Designing a minibinder against a polyketide cyclase

The surface this binder covers, on a polyketide cyclase from unclassified Candidatus Rokubacteria, is a helical stretch and its neighbouring loops, where hydrophobic side chains mix with arginines. The 73-residue binder lays two helices across it. Every structure and outcome here comes from calculation, and none from experiment.

Target sequence: MRWFTLDRVDLDYGRTGPHRVCHAAVLDVPPARVFEVLTGDGWLEWFPDMRQIEWSPPRGVGGTRHVRLGHSEARERFLAWEPATRFAFSVERSTVRALKAILVDFRLTPIADGRRARVDLCWHYELRGAWRPLHFLVRRRFRVIVEAALAGLEKFVNARSVDRDMAG

Starting binder: MDEDEEEELYREMLDIAERMKKKEDELYARAGGPSDPDEQKEAEMELSDQLFQEFLELEEEIYERLQRRRRRR

In silico complex, binder last:
Amino acid sequence: MRWFTLDRVDLDYGRTGPHRVCHAAVLDVPPARVFEVLTGDGWLEWFPDMRQIEWSPPRGVGGTRHVRLGHSEARERFLAWEPATRFAFSVERSTVRALKAILVDFRLTPIADGRRARVDLCWHYELRGAWRPLHFLVRRRFRVIVEAALAGLEKFVNARSVDRDMAG
Amino acid sequence: MDEDEEEELYREMLDIAERMKKKEDELYARAGGPSDPDEQKEAEMELSDQLFQEFLELEEEIYERLQRRRRRR
């Protein structure tokens, strides 16, 4: 399996990059709880088609994560690790040749006096020049994944809240 | 990849994109009809997965072709 190096991007890429897909959801837990889920090991359960996940220290900015998503693999580098507020990472290497740059940015906003959270998820990305004619496929895939990810997160959070009540 | 190889690949990608767009339209038409939002989301997940797998297969085919051409030069 071949690996390709992506462009190194920072958090400003979300403002300056050429493409993005975004979705939002409101979850019935505080932002701190959402952040715990985002930085925990439950991704295999809630994220669509996540098959493998391995975290490398530190658990914070500058750390990395290896993921297998469907038939693709990526090495991610954390750029924001802000409890209850923001979890963001770039992809530094992947098995998808067409991708030039990716930033994944989760933003958490308290609502209902902090009892609930609004989650905004954006995937910012760019394709290598020769692959631009196929952008419509990548955009569709990324949009579907982003929407399914927030739906899976909501279901995961709701199930765990019910489970804690039942166990309690 | 040098400039000439990138331009040749881009032109090939334009042709491939036309074929893939037709396939996308055909698959979407075949899956059309669910009225339930959850069923629509599941169908779209399956369609996008199928199309993206074909995209990844195209990447591999094109890469192998370029490697064979470099070995012959």
């Amino acid at each position: 399996m071949r690996w390709f190096t992506l462009d190194r991007v920072d958090l400003d890429y979300g403002r300056t990059g050429p493409h993005r897909v975004c979705h939002a959801a409101v979850l019935d837990v505080p932002p701190a709880r959402v952040f715990e889920v985002l930085t925990g090991d439950g991704w295999l359960e809630w994220f669509p088609d996540m098959r493998q996940i391995e975290w490398s220290p530190p658990r914070g900015v500058g750390g990395t994560r290896h993921v297998r998503l469907g038939h693709s693999e990526a090495r991610e580098r954390f750029l924001a690790w802000e409890p209850a507020t923001r979890f963001a990472f770039s992809v530094e290497r992947s098995t998808v040749r067409a991708l030039k740059a990716i930033l994944v940015d989760f933003r958490l906003t308290p609502i209902a006096d902090g009892r609930r959270a609004r989650v905004d998820l954006c995937w910012h990305y760019e394709l290598r020049g020769a692959w631009r004619p196929l952008h419509f496929l990548v955009r569709r895939r990324f949009r579907v994944i982003v929407e399914a990810a927030l739906a899976g997160l909501e279901k995961f959070v709701n199930a765990r809240s019910v489970d804690r009540d039942m166990a309690g | 990849m040098d400039e000439d190889e990138e331009e040749e690949l881009y032109r090939e990608m334009l042709d491939i994109a036309e074929r893939m767009k037709k396939k996308e339209d055909e698959l979407y038409a075949r899956a059309g009809g669910p009225s339930d939002p959850d069923e629509q989301k599941e169908a779209e997940m399956e369609l996008s997965d199928q199309l993206f797998q074909e995209f990844l297969e195209l990447e591999e085919e094109i890469y192998e072709r370029l490697q064979r051409r470099r070995r012959r030069r």

All substitutions are in the binder. Each variant is made from, and compared with, the incumbent: the best design so far.

1. Problem: Is a variant with valine in place of Glu6, phenylalanine in place of Glu44 and asparagine in place of Gln53 predicted to bind better, worse or the same? Solution: Much worse. It cannot be placed reliably on the target, so only the old contacts are known. Binder Glu6 grazes target Gly129 and Ala130, Glu44 forms salt bridges with target Arg140 and Arg143, and Gln53 hydrogen-bonds to target His71. Which loss matters is unclear.

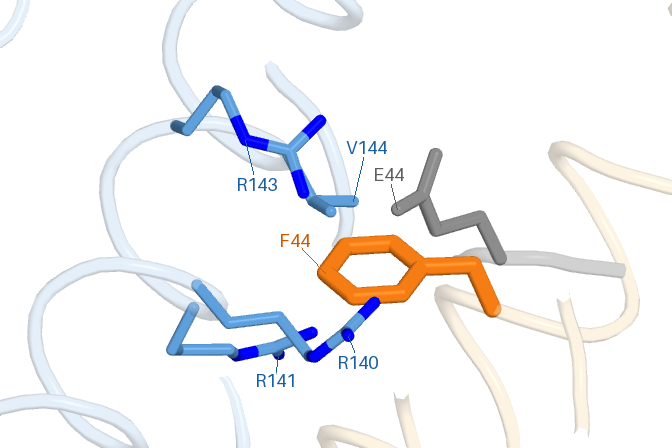
Phenylalanine in place of Glu44, overlaid on the earlier pose near target Arg140 and Arg143, with old side chains gray, new ones orange and the target blue. Throughout, dashed lines are the polar contacts of just the one model drawn; the text counts only contacts that most of the models share.

2. Problem: How do phenylalanine in place of Tyr10, leucine in place of Ala17 and arginine in place of Lys21 change predicted affinity? Solution: They probably lower it sharply, and no dependable pose emerges. These first-helix positions lie along target Ala130, Pro133, Leu134 and Phe136. Leucine may be too bulky where alanine fits against target Pro133 and Leu134.

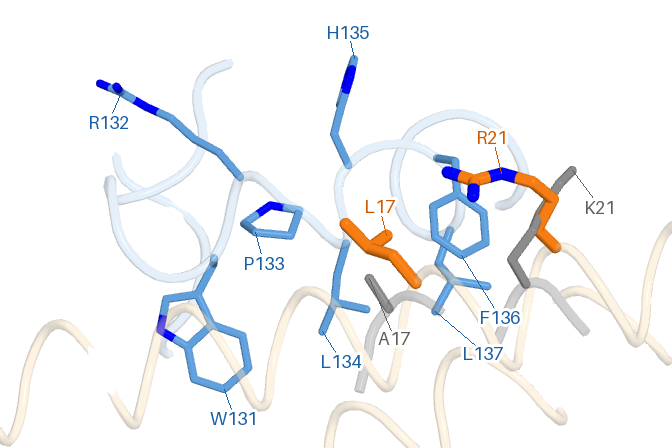
Leucine in place of Ala17 and arginine in place of Lys21, overlaid on the earlier pose near target Pro133, Leu134 and Phe136.

3. Problem: Does a variant with tryptophan in place of Met20, tyrosine in place of Glu44 and glutamate in place of Tyr63 enhance modelled binding? Solution: Yes, and it becomes the incumbent. Binder Glu63 keeps the contact with target Arg2 and adds a salt bridge to target Arg97, a plausible benefit of matching charges. Binder Trp20 touches target Leu137 but loses methionine's contact with Leu134, while Tyr44 surrenders glutamate's salt bridges. Binder Asp25 now pairs with target Arg140, perhaps compensating.

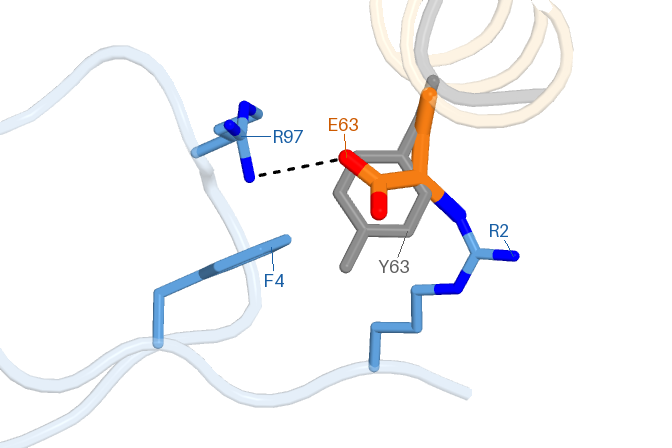
Glutamate in place of Tyr63, with target Arg2, Phe4 and Arg97.

4. Problem: Tell me whether isoleucine in place of Leu9, glutamine in place of Lys21 and tryptophan in place of Phe55 affect binding. Solution: They seem to: predicted binding weakens greatly, with no trustworthy pose. Binder Leu9 and Lys21 touch target Ala130 and Phe136 respectively. Binder Phe55 nestles among target Ala98, Trp131 and Leu134, where a larger ring may not fit.

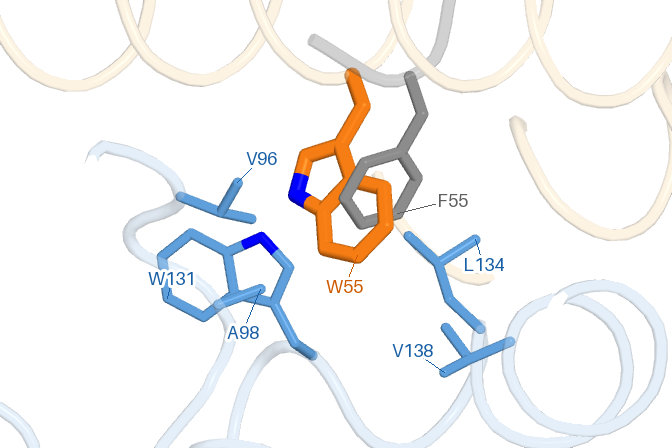
Tryptophan in place of Phe55, with target Ala98, Trp131 and Leu134.

5. Problem: With phenylalanine in place of Leu14, lysine in place of Phe52 and glutamine in place of Glu59, is predicted binding better, worse or the same? Solution: Far worse, and the pose is uncertain. Binder Leu14 rests on target Pro133, Glu59 hydrogen-bonds to the backbone of target Arg97 and Ala98, and Phe52 meets target Ser72, Val96 and Arg141. Lysine there would bring a positive charge beside the arginine, possibly repelling it.

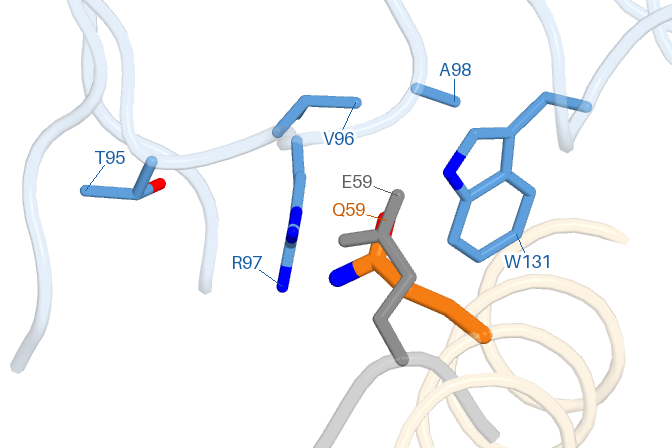
Glutamine in place of Glu59, with target Val96, Arg97 and Ala98.

6. Problem: What do valine in place of Glu24, tryptophan in place of Ser48 and phenylalanine in place of Glu63 do to affinity? Solution: They are expected to lower it steeply, and no reliable placement results. All three replace polar partners of target arginines: binder Glu24 pairs with Arg140, Ser48 with Arg141 and Glu63 with Arg97. The hydrophobic replacements probably leave those charges poorly satisfied.

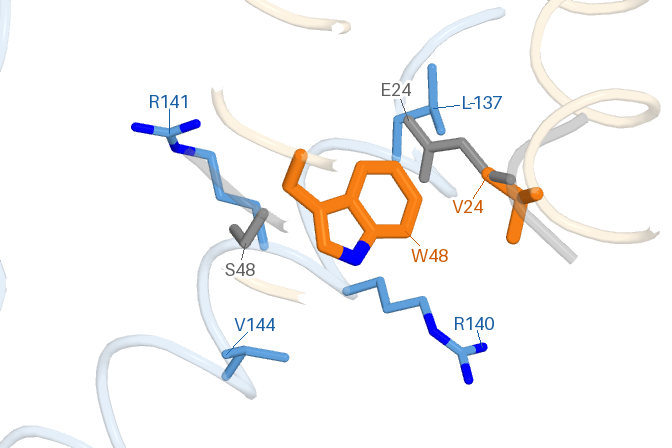
Tryptophan in place of Ser48 and valine in place of Glu24, with target Arg140 and Arg141.

7. Problem: Do asparagine in place of Ser48 and glutamine in place of Glu59 enhance binding? Solution: Yes, by prediction, and both are carried forward. Binder Asn48 still hydrogen-bonds to target Arg141 and now also lies against it. Binder Gln59 bonds to the backbone of target Thr95 and Arg97, where glutamate reached Arg97 and Ala98. An amide can donate as well as accept hydrogen bonds, which may suit this loop. Gln59 also appears in variant 5, so it probably does not explain that loss alone.

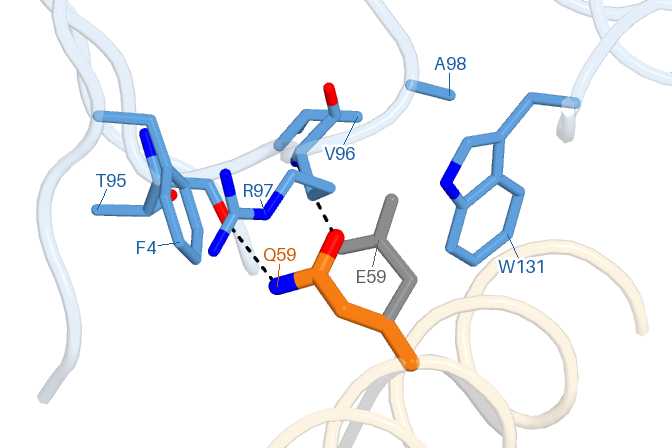
Glutamine in place of Glu59, with target Thr95, Arg97 and Ala98.

8. Problem: Tell me whether tyrosine in place of Glu6 and glutamate in place of Tyr44 affect binding. Solution: They seem to: modelled binding weakens. Binder Tyr6 settles against target Gly129 and Ala130, and Glu44 restores the salt bridges to target Arg140 and Arg143. These apparent gains do not explain the result, though binder Trp20 loses target Phe136 and Phe55 loses target Leu137.

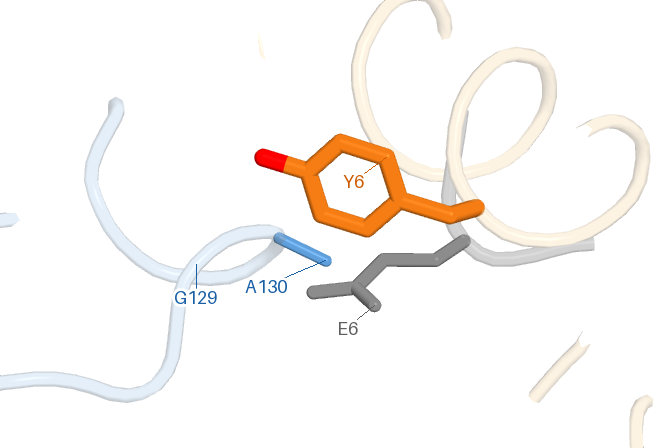
Tyrosine in place of Glu6, with target Gly129 and Ala130.

9. Problem: Should a variant with histidine in place of Leu14 and tyrosine in place of Phe52 bind better, worse or the same? Solution: Much worse, the prediction says, and its position on the target is unresolved. Both substitutions add polarity where nonpolar binder side chains lie against target Pro133 and Arg141. Burying an unpartnered polar group could be the cost.

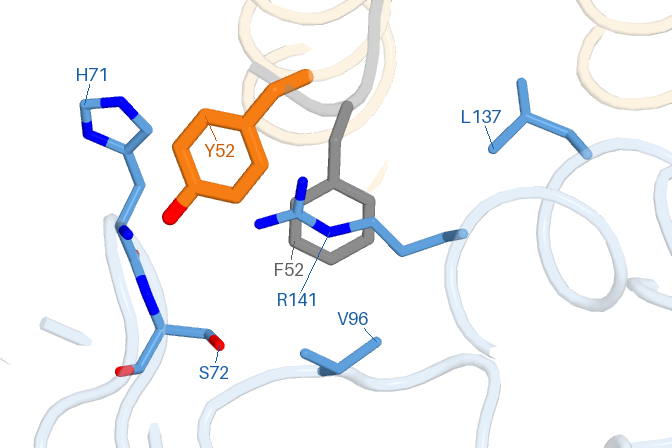
Tyrosine in place of Phe52, overlaid on the earlier pose near target His71, Val96 and Arg141.

10. Problem: How do aspartate in place of Tyr28 and isoleucine in place of Glu63 change computed affinity? Solution: They probably lower it. Binder Asp28 trades tyrosine's packing against target Arg140 for a salt bridge. Binder Ile63 touches target Arg2, Phe4 and Arg97 but cannot pair with a charge, and Asn48 shifts its hydrogen bond from target Arg141 to Arg140. The new salt bridge apparently does not repay these changes.

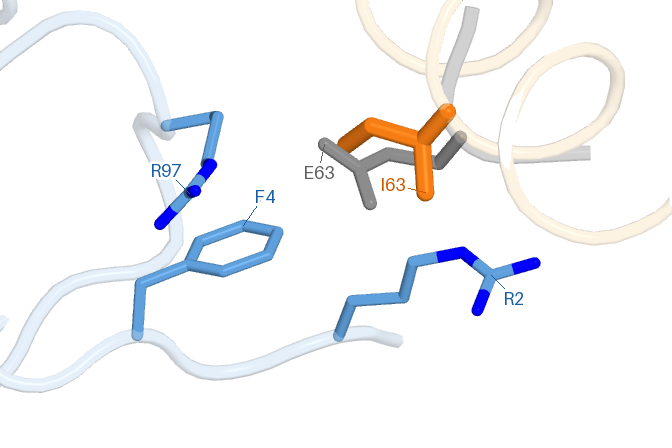
Isoleucine in place of Glu63, with target Arg2, Phe4 and Arg97.

11. Problem: Do tyrosine in place of Glu6, leucine in place of Ile16 and tryptophan in place of Phe52 enhance binding? Solution: No, they greatly reduce predicted binding. Yet each makes contact: binder Tyr6 with target Ala130, Leu16 with Leu134, and Trp52 with Val96, Leu137 and Arg141. Binder Ala17, Lys21 and Tyr28 lose contacts, suggesting that the first helix shifts, but this hardly explains so large a drop.

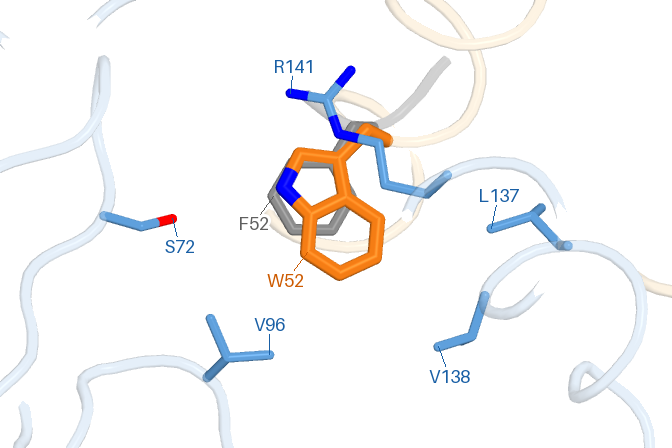
Tryptophan in place of Phe52, with target Val96, Leu137 and Arg141.

12. Problem: Tell me whether asparagine in place of Met13, threonine in place of Asn48 and isoleucine in place of Phe55 affect binding. Solution: They appear to: computed binding weakens severely. Binder Ile55 keeps target Trp131 and Leu134 but loses Ala98, Leu137 and Val138, probably underfilling the site. Binder Thr48 loses target Val144. Binder Asn13 gains a hydrogen bond to the backbone of target Ala130, but puts a polar group among hydrophobic neighbours.

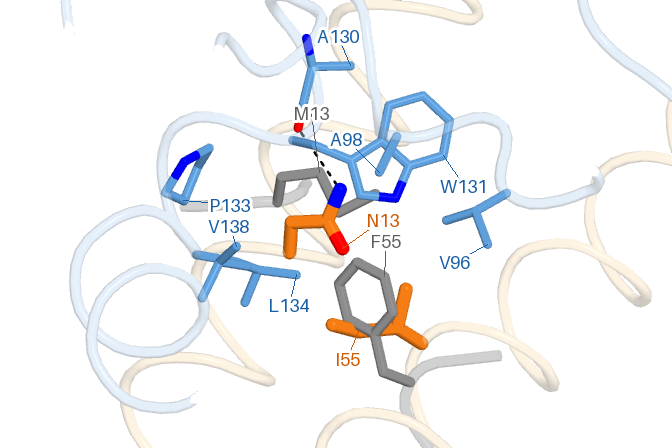
Isoleucine in place of Phe55 and asparagine in place of Met13, with target Ala130, Trp131, Leu134 and Val138.

13. Problem: With leucine in place of Tyr28 and asparagine in place of Phe55, is predicted binding better, worse or the same? Solution: Far worse, with no credible pose. Binder position 28 gives up the ring lying against target Arg140. A small, polar asparagine seems a poor stand-in for Phe55 among target Trp131, Leu134, Leu137 and Val138.

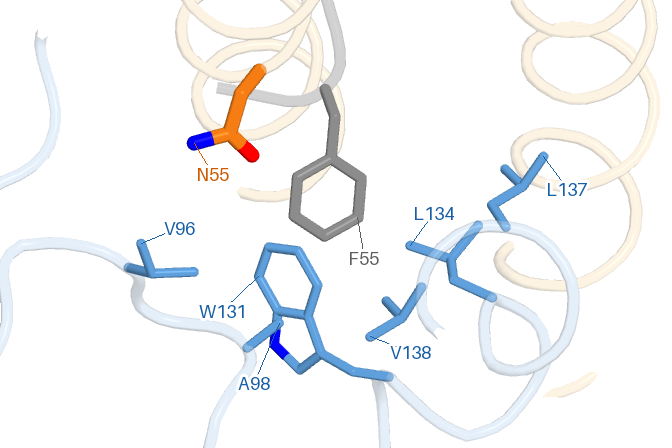
Asparagine in place of Phe55, with target Trp131, Leu134, Leu137 and Val138.

14. Problem: How do arginine in place of Lys21, serine in place of Asp49 and tryptophan in place of Phe52 change predicted affinity? Solution: They probably raise it, and this variant becomes the incumbent. Binder Ser49 gives up a salt bridge to target Arg141 but removes a negative charge beside the target's own Asp49, likely easing repulsion. Binder Glu24 now pairs with that arginine, and Trp52 lies against both it and target Phe142. Binder Arg21 loses target Phe136 and only brushes Leu137 and Arg140. Given variant 11, the value of Trp52 may depend on its neighbours.

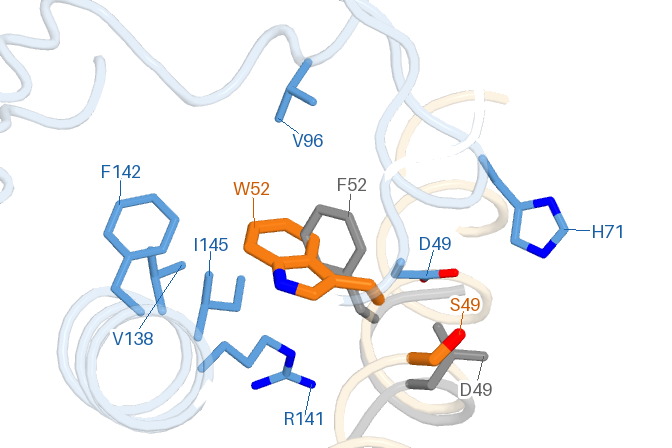
Tryptophan in place of Phe52 and serine in place of Asp49, with target Asp49, Arg141 and Phe142.

15. Problem: Do valine in place of Met13, methionine in place of Trp20 and glutamine in place of Glu24 enhance binding? Solution: No, modelled binding falls sharply. Binder Val13 and Met20 keep their predecessors' partners, though with less bulk. Neutral Gln24 loses the salt bridge to target Arg141 and touches Phe136 instead, while binder Asp25 parts from target Arg140. Leaving these arginines unpaired may contribute.

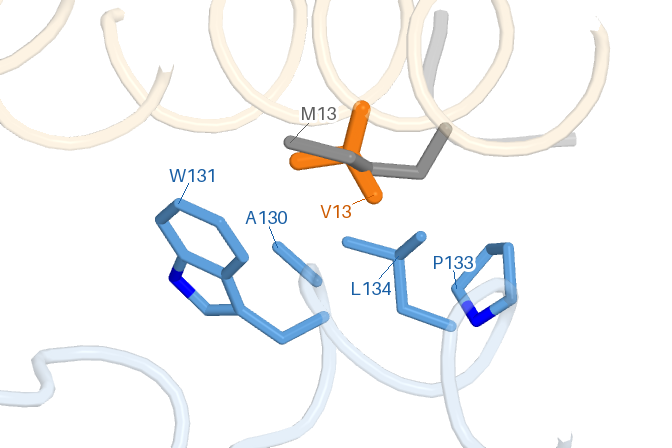
Valine in place of Met13, with target Trp131, Pro133 and Leu134.

16. Problem: Tell me whether phenylalanine in place of Tyr10 and proline in place of Asp25 affect binding. Solution: They seem to: predicted binding weakens. Binder Phe10 meets target Ala130 and Pro133 just as tyrosine does. Proline removes the salt bridge to target Arg140 and may distort the first helix, making it the likelier cause. Binder Glu24 switches from target Arg141 to Arg140.

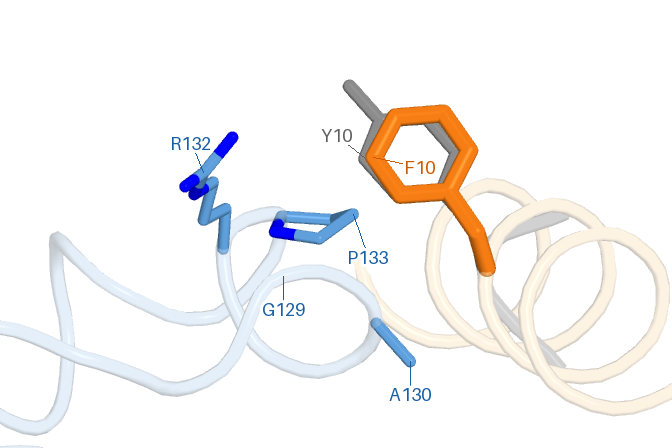
Phenylalanine in place of Tyr10, with target Ala130 and Pro133.

17. Problem: Should a variant with aspartate in place of Glu12 and isoleucine in place of Tyr28 bind better, worse or the same? Solution: Much worse, by prediction. Binder position 12 makes no lasting contact either way, though aspartate is a poorer helix former. Binder Ile28 scarcely reaches target Arg140, which also loses binder Asp25, and Glu24 again abandons target Arg141 for Arg140. Tyrosine's ring may help hold this arrangement together.

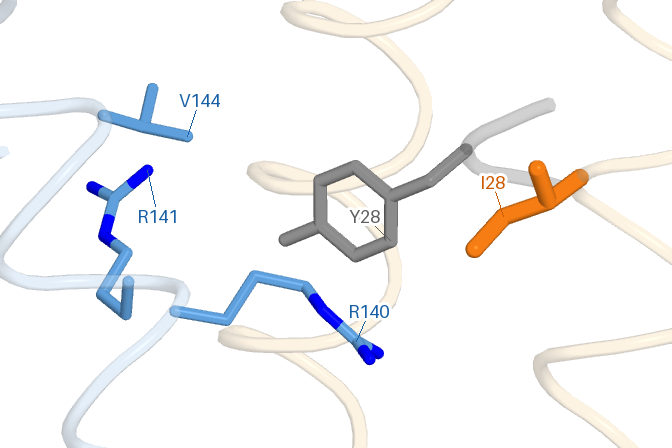
Isoleucine in place of Tyr28, with target Arg140, Arg141 and Val144.

The best design overall is variant 14, which also carries the substitutions of variants 3 and 7. It is predicted to bind far better than the start, and its interface is modelled with confidence.

Final binder: MDEDEEEELYREMLDIAERWRKKEDELYARAGGPSDPDEQKEAYMELNSQLWQEFLELQEEIEERLQRRRRRR

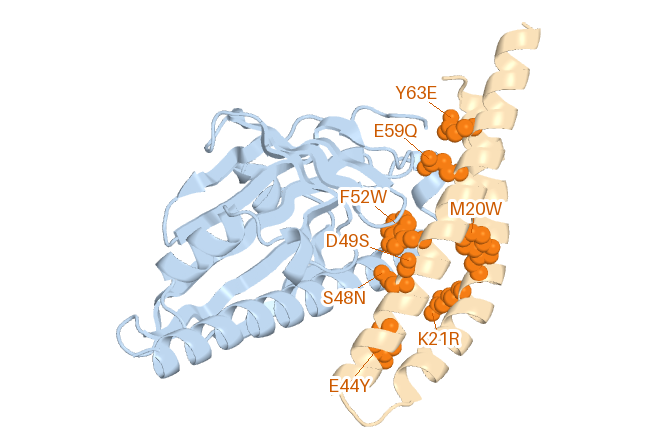
The whole final complex, with the target pale blue, the binder pale orange and side chains that differ from the start as orange spheres.

What does this target want? Since substitutions always come in groups, each preference is an inference. The predictions favor a hydrophobic centre, with binder Phe55 against target Ala98, Trp131, Leu134 and Val138, and Met13 against target Trp131, Pro133 and Leu134. Small Ala17 and nonpolar Leu14 flank target Pro133, Trp20 covers target Leu137, and Met45 covers target Val144 and its neighbours.

Around that centre, they favor acids facing the target's arginines: binder Glu24 for Arg141, Asp25 for Arg140, Glu63 for Arg97, and Glu60 and Glu64 for Arg2. Aromatic rings at binder positions 28 and 52 lie against target Arg140 and Arg141, amides at 48 and 59 hydrogen-bond to the target's backbone, and a neutral residue at 49 suits the nearby target aspartate.

The predictions disfavor resizing Phe55, shortening Met13, replacing Tyr28, removing the acids at 24, 25 or 63, and putting proline in the first helix. Nor do they reward every added salt bridge: the variants that introduce one at binder position 28 or 44 both fall behind the incumbent.